# Side-chain swaps in a minibinder against S-adenosylmethionine decarboxylase

The target is S-adenosylmethionine decarboxylase from Actinomyces, possibly a single domain of it.

Target sequence: MQPASICSVGFRLSGAQRDTLDDLEAIERALRRVADAAALTPVASVHHRFQPQGISAVLVLAESHIAIHTWPEERTAHVTLTSCRDLPADTIVSVSRLLKGDLGAGTVVSGTVVV

Starting binder sequence: SIKRYKFDLGDEVVEVEYDKDKKKAYVYLNGKKYTLEVNNKGFEEKVARAAAEAIYLRELSRQ

In silico complex, binder last:
Amino acid sequence: MQPASICSVGFRLSGAQRDTLDDLEAIERALRRVADAAALTPVASVHHRFQPQGISAVLVLAESHIAIHTWPEERTAHVTLTSCRDLPADTIVSVSRLLKGDLGAGTVVSGTVVV
Amino acid sequence: SIKRYKFDLGDEVVEVEYDKDKKKAYVYLNGKKYTLEVNNKGFEEKVARAAAEAIYLRELSRQ
Repeated sequence: MQPASICSVGFRLSGAQRDTLDDLEAIERALRRVADAAALTPVASVHHRFQPQGISAVLVLAESHIAIHTWPEERTAHVTLTSCRDLPADTIVSVSRLLKGDLGAGTVVSGTVVV
Repeated sequence: SIKRYKFDLGDEVVEVEYDKDKKKAYVYLNGKKYTLEVNNKGFEEKVARAAAEAIYLRELSRQ
């Protein structure tokens, strides 16, 4: 019996660029680069801008999603990537590097749940 | 035209009104209304669910 795998990876970004965390275009570009790196196909997107700042955005995939929540005032962001496919460790590393670079973060910490 | 959804999320029921013509999702949680912008390519229920989950998770993080 092969185990079923549903992979959910959370990323916490700290020390990120305040302006970037409130820049919807930068946020959307980062999410699409993550989807590309994970070989997942976006089908829709939705976002909310908080006052005075901060964005929550979701890139909707056919069977999953990538979500980001930003707090420019704390220079932090949380990203969740859920996939019905295994995410190789190399892919998780690549995604971490993309997010760190795109958001100008000082640190990225990730955690994976496989069920 | 407006479609309405209710999602059971972590013992909360989150209501969403999806206005296709205006490309907006209105999420109602804890007596507040959130207006989300949608890039509509179909998938209305998935988009509504994503909107509800995003707002729900964001509000949990404030606790």

Every structure and outcome here reflects how a structure prediction model sees the interface, and none comes from an experiment.

## The helix and its neighboring strands

The first candidate, Val38Trp/Val47Ile/Arg58Gln, is predicted to bind far more weakly than the starting design, which remains the current lead. No reliable bound arrangement emerges. In the starting binder, Arg58 lies against target Phe50, His69 and Trp71 and hydrogen-bonds to Ser56 and the backbone of Ile55 and Thr70. Glutamine is probably too short to do all this, though the bulkier residues at 38 and 47 could also crowd target Val46.

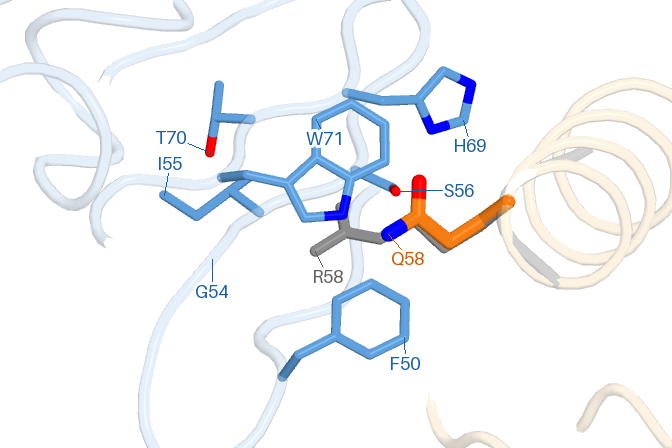
Arg58Gln, laid onto the earlier design's pose near target Phe50, Ser56, His69 and Trp71, with the old side chain gray, the new one orange and target residues blue. Only one of the repeated predictions is pictured each time, with dashes for its possible hydrogen bonds; the text counts only contacts that most of the models share.

With Glu37Arg/Ala54Val, predicted affinity is lower, and the pair is dropped. Binder position 37, on strand 4, keeps its backbone hydrogen bond and side-chain contact with target His47. In the helix, Val54 meets target Ser56, Val58 and His69, where alanine only grazed the last two. These added contacts do not explain the loss, although a branched side chain may fit poorly here.

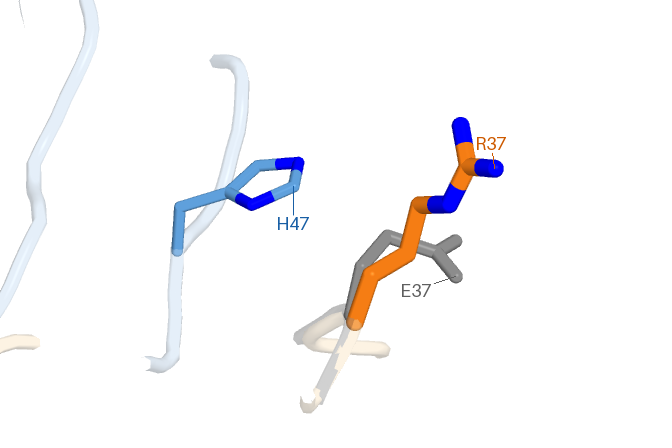
Glu37Arg beside target His47.

Phe43Leu/Arg58Leu brings a large predicted loss and is set aside. Binder Leu43 gives up the loop's contact with target Val43. Leu58 still touches target His69 and Trp71, but loses Phe50 and cannot form arginine's hydrogen bonds. The binder also shifts, taking its Tyr34 and Leu36 away from target His48, which suggests that the replaced residues help hold it in position.

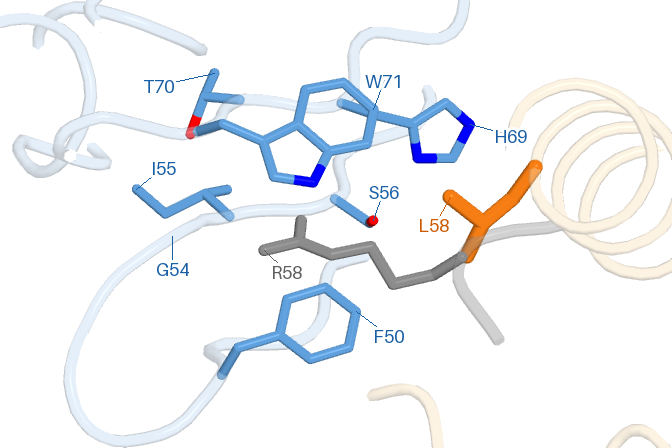
Arg58Leu among target Phe50, Ser56, His69 and Trp71.

Glu37Gln/Ser61Arg leaves predicted affinity about the same, so the current lead stands. Binder Gln37 meets target His47 as glutamate did. Arg61, near the helix end, stays against target Trp71 and adds a salt bridge to Glu74. An exposed ion pair may earn little because water competes for both charges.

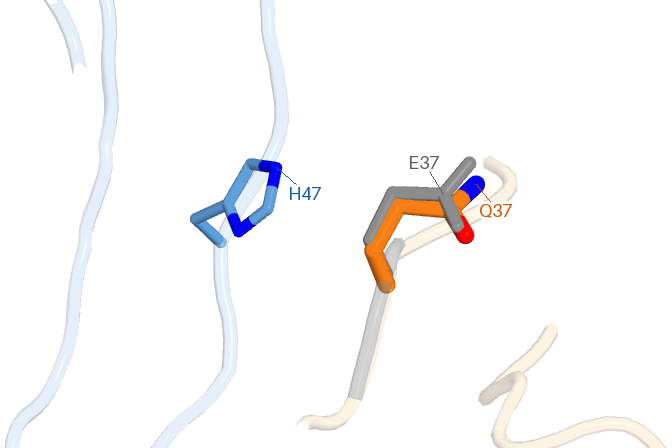
Glu37Gln next to target His47.

Leu29Phe/Leu57Glu is predicted to bind more tightly and becomes the current lead. Binder position 29, on strand 3, has no consistent target contact with either residue. In the helix, Leu57 only brushed target His69, whereas Glu57 rests against it and forms a hydrogen bond. Pairing a carboxylate with this histidine plausibly helps, though the two swaps are not separated. Binder Ile55 loses its contact with target His48.

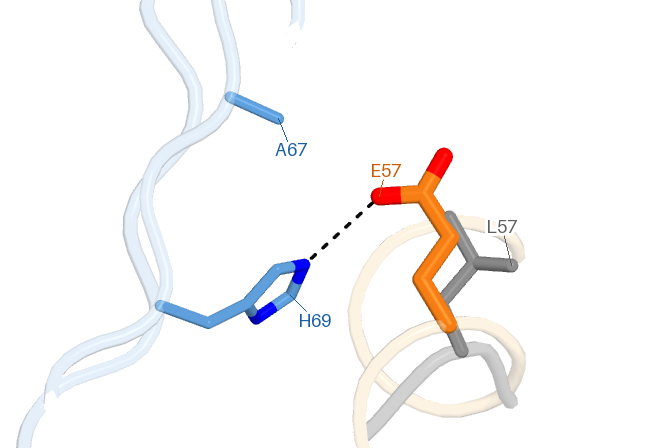
Leu57Glu near target Ala67 and His69.

Val47Glu/Ala50Arg is computed to be strongly unfavorable and is discarded. The model finds no convincing placement for the binder. In the current lead, the helix's Ala50 sits against target Val58 and its Val47 skims target Ala44. Long, charged side chains probably suit this close, nonpolar surface poorly.

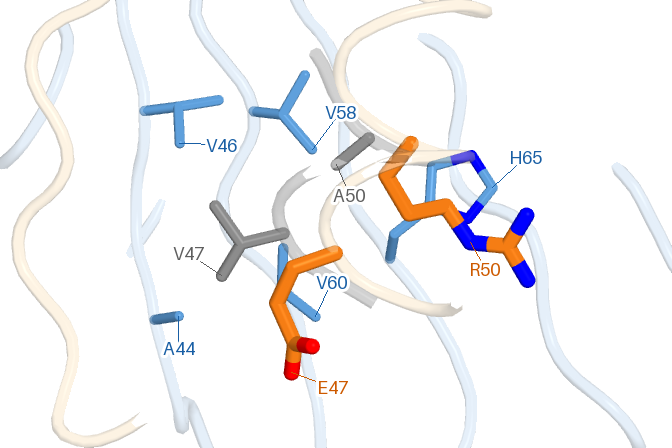
Ala50Arg and Val47Glu facing target Ala44, Val46, Val58, Val60 and His65.

## The strand and loop along target Ser45 and His47

Glu37Ile/Asn39Ile gives a predicted loss and is not kept. Both binder positions retain their backbone hydrogen bonds, 37 with target His47 and 39 with target Ser45, so the contacts offer no explanation. A branched, hydrophobic residue may be ill-suited to the loop at 39.

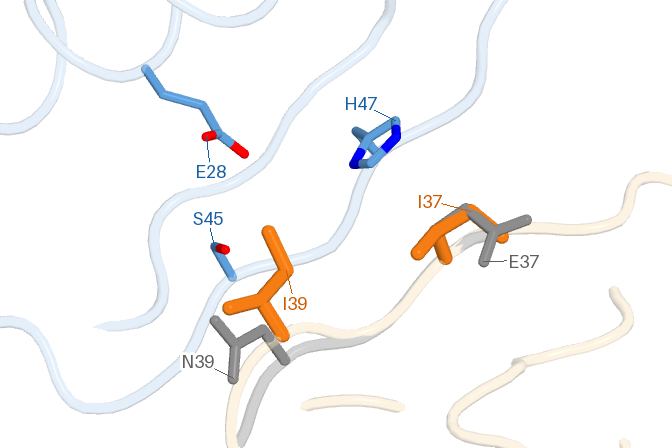
Glu37Ile and Asn39Ile near target Glu28, Ser45 and His47.

For Thr35Asn/Asn39Lys, predicted affinity is essentially unchanged, and the current lead stays. Binder Asn35 preserves the backbone hydrogen bond to target His48. Lys39 keeps the backbone pairing with target Ser45 and reaches Glu28 to form a salt bridge. Once again, a new ion pair comes without a net predicted benefit.

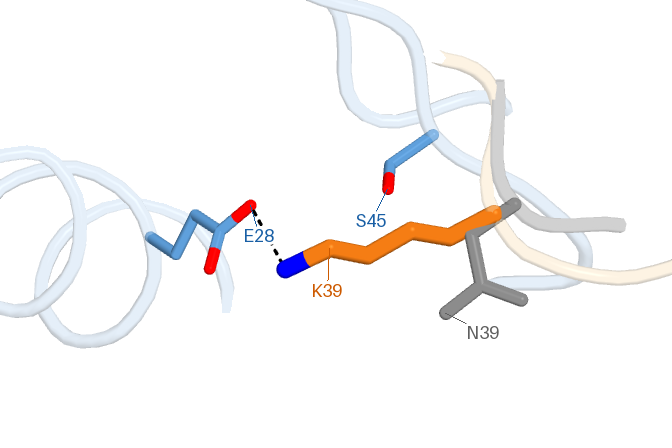
Asn39Lys with target Glu28 and Ser45.

Predicted affinity is much lower for Glu37Asn/Asn40Met, which is dropped. Binder Asn37 keeps the existing contacts with target His47 and adds a hydrogen bond, while Met40 touches target Ala44 as asparagine did. The contacts do not account for the decline. Asparagine often stabilizes turns and is less at home in strands, so either swap might strain the binder's backbone.

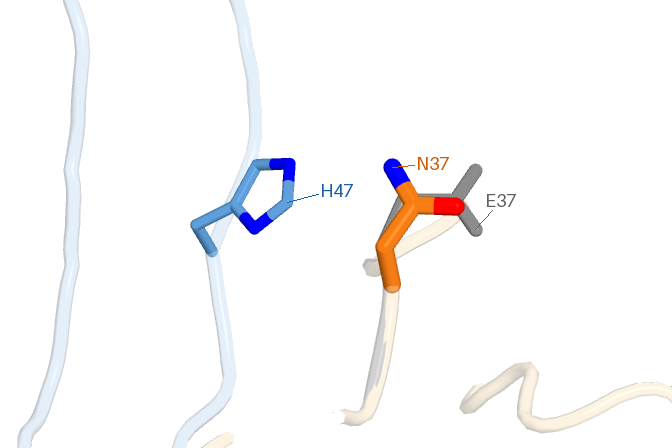
Glu37Asn alongside target His47.

## The helix face and the strand beside it

Ala51Leu/Glu53Lys produces a large predicted loss and goes no further. The complex has no dependable modelled structure. In the current lead, these helix positions make only glancing contact, Ala51 with target Val46 and Glu53 with target His65. Leucine may lack room, or the charge reversal may be disruptive.

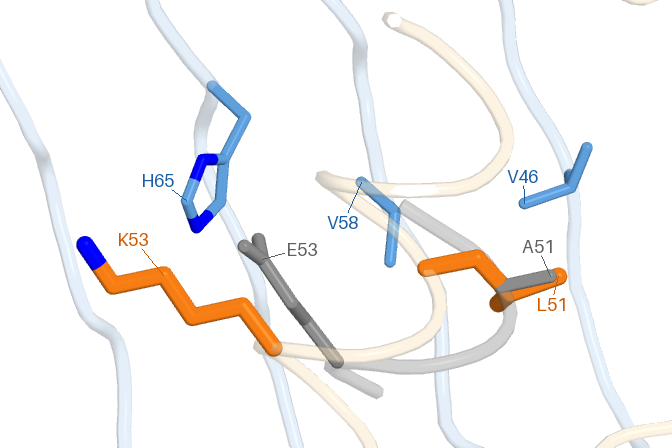
Ala51Leu and Glu53Lys near target Val46, Val58 and His65.

Leu36Phe/Asn39Asp is computed to be favorable and takes over as the current lead. Binder Phe36 covers the same target residues as leucine, Val46, His47 and His48, perhaps more fully with its broad ring. Asp39 keeps the backbone pairing with target Ser45 and now also nestles against that residue. Binder Val47 settles onto target Val46. The strand and loop appear better seated, but neither swap can be credited alone.

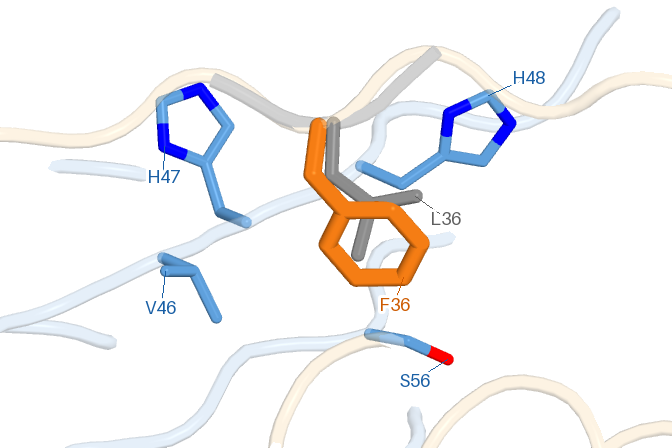
Leu36Phe by target Val46, His47, His48 and Ser56.

Lys24Leu/Glu59His/Ser61Leu yields a predicted gain, and all three swaps enter the current lead. Binder positions 24 and 59 have no lasting target contact before or after. Where Ser61 touched just target Trp71, Leu61 also reaches His69 and His78, a ring-lined patch that suits a nonpolar side chain. Binder Arg62 now lies against target Trp71 and forms a salt bridge with Glu74. Better seating of the helix end is the likeliest explanation, though indirect effects of the other swaps remain possible.

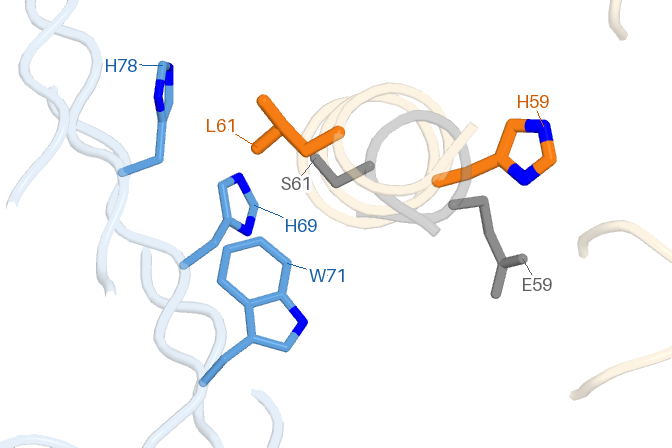
Ser61Leu and Glu59His, shown with target His69, Trp71 and His78.

Ala51Pro/Arg58Tyr is predicted to bind much more weakly and is set aside. Binder Tyr58 retains contact with target Phe50, His69 and Trp71, but makes none of arginine's hydrogen bonds. Pro51 comes closer to target Val46, yet proline tends to distort a helix. Either effect could be responsible. Binder Asp39 also loses some of its hold on target Ser45.

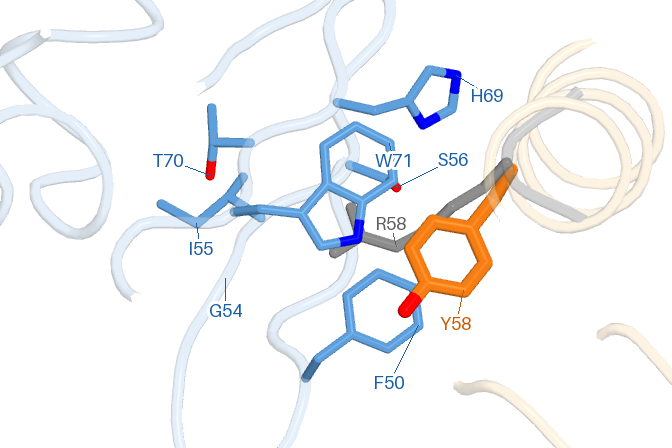
Arg58Tyr amid target Phe50, Ser56, His69 and Trp71.

## The loop between strand and helix

With Asp39Asn/Phe43Arg/Glu57Leu, predicted affinity is lower, so the current lead is retained. Two of these swaps restore starting residues. In the current lead, Asp39 touches target Ala44 and makes additional hydrogen bonds to Ser45, whereas Asn39 keeps just the backbone pairing. Leu57 forfeits glutamate's hydrogen bonds to target His69 and Thr80, and binder Arg43 only skims target Val43 and Ala62. The result is consistent with a useful role for the acidic residues, without isolating either.

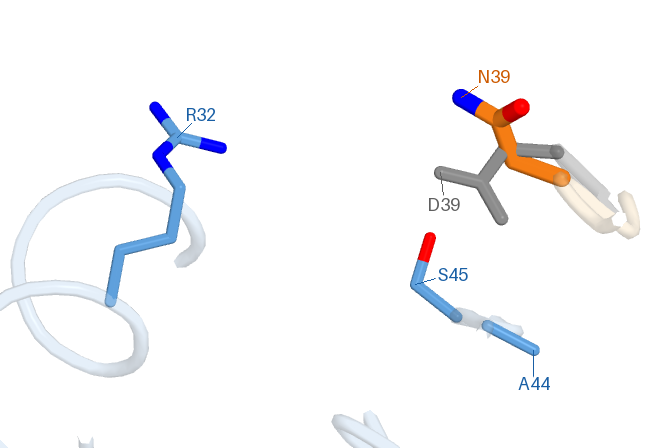
Asp39Asn near target Arg32, Ala44 and Ser45.

Val38Ala/Phe43Asp/Lys46Arg makes little difference to predicted affinity and is not adopted. Binder Ala38 loosens the contact with target Val46, Asp43 leaves target Val43, and Asp39 loses its extra contacts with target Ser45. Binder Lys46 touched target Val60 and hydrogen-bonded to the backbone of Ala62, while Arg46 bonds to the backbone of target Leu61, Ala62 and Ser64. These bonds may offset the losses, or the lost contacts may matter little.

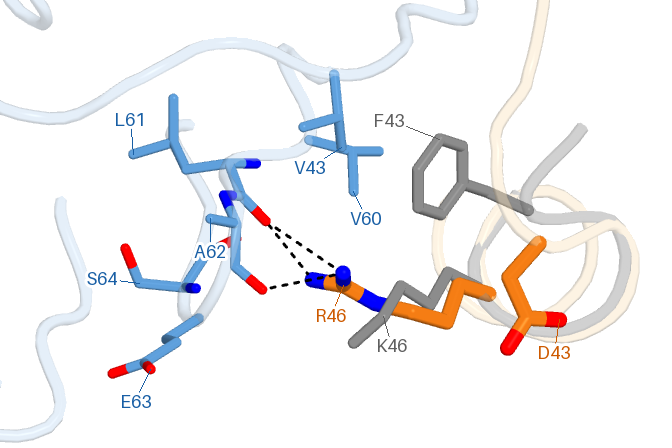
Lys46Arg and Phe43Asp near target Val43, Val60, Leu61, Ala62 and Ser64.

Phe36Tyr/Asp39Glu is computed to be unfavorable and is dropped. Binder Tyr36 touches target Val46, His47 and His48 just as phenylalanine did, although its hydroxyl may be awkward to accommodate. Glu39 retains the backbone pairing with target Ser45 but loses aspartate's other contacts. Its longer side chain also brings a negative charge close to target Glu28, a plausible source of repulsion.

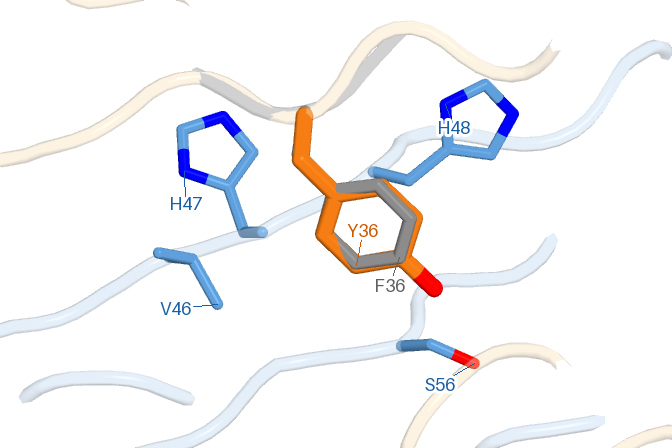
Phe36Tyr beside target Val46, His47, His48 and Ser56.

## The helix opposite target His69

Ala54Ile/Arg58His shows a large predicted loss, and the current lead holds. Binder Ile54, like valine earlier, meets target Ser56, Val58 and His69, and may keep the helix from sitting close. His58 touches target Phe50 and Trp71 but loses His69 and all of arginine's hydrogen bonds. Binder Asp39 again loosens from target Ser45, but that also occurs with Val38Ala/Phe43Asp/Lys46Arg at no net predicted cost.

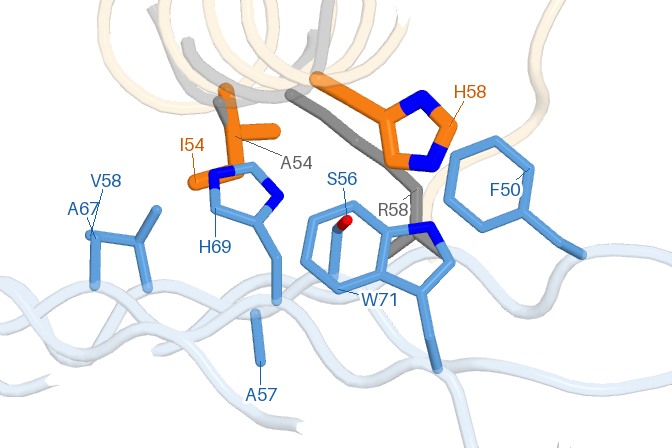
Arg58His and Ala54Ile among target Phe50, Ser56, Val58, His69 and Trp71.

Predicted affinity is far lower with Glu57Pro/Arg58Phe, which is not carried forward. No trustworthy bound structure results. Neither new side chain can supply the hydrogen bonds that binder Glu57 makes to target His69 and Thr80, or those that binder Arg58 makes to target Ile55, Ser56 and Thr70. Proline may also kink the helix.

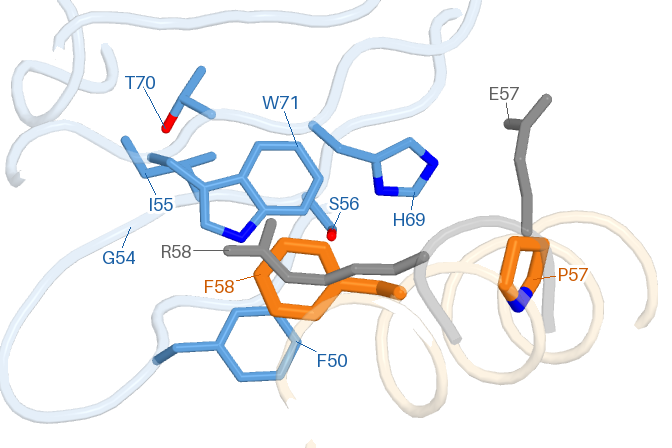
Arg58Phe and Glu57Pro, with target Phe50, Ser56, His69 and Trp71.

## What the target wants from a binder

The best design overall carries Lys24Leu/Leu29Phe/Leu36Phe/Asn39Asp/Leu57Glu/Glu59His/Ser61Leu. It is predicted to bind far more tightly than the starting design, and its interface is modelled with confidence.

Final binder sequence: SIKRYKFDLGDEVVEVEYDKDKKLAYVYFNGKKYTFEVDNKGFEEKVARAAAEAIYERHLLRQ

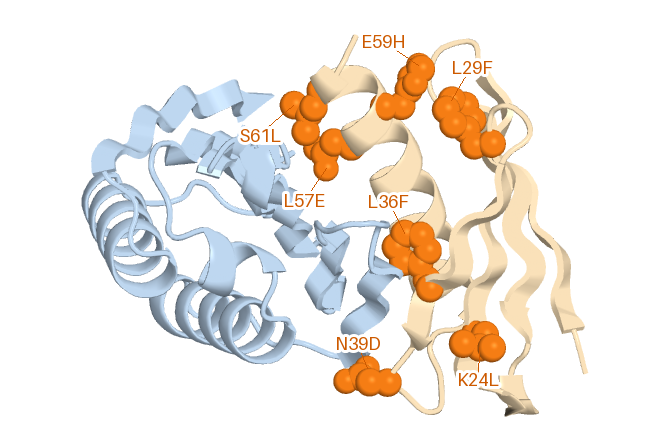
The whole final complex, with the target pale blue, the binder pale orange and side chains that differ from the start as orange spheres.

The predictions favor a binder that pairs a strand with the target's Ser45 to His48 segment and lays a helix across the adjoining sheet. Binder positions 35, 37 and 39 supply backbone hydrogen bonds, while Tyr34 and Phe36 put aromatic rings against target His48 and its neighbors. Position 39 does best with a short, polar aspartate, in a candidate that also introduces Phe36.

On the helix, the most consistent preference is arginine at 58, which combines contact with target Phe50, His69 and Trp71 with hydrogen bonds to Ile55, Ser56 and Thr70. Every candidate replacing it has a large predicted loss, although each also carries another swap. The predictions further favor glutamate at 57 for target His69 and Thr80, and leucine at 61 for target His69, Trp71 and His78, with binder Arg62 beside Trp71 and Glu74. Binder positions 50, 51 and 54 appear best left as alanine, with a nonpolar valine at 47 and a basic residue at 46 to reach the target backbone around Ala62.

Because swaps come in groups, the features to avoid are also inferences: proline in the helix, bulk or charge on its close-fitting face, and a long acidic side chain near target Glu28. Added salt bridges from binder positions 39 and 61 bring no clear predicted gain.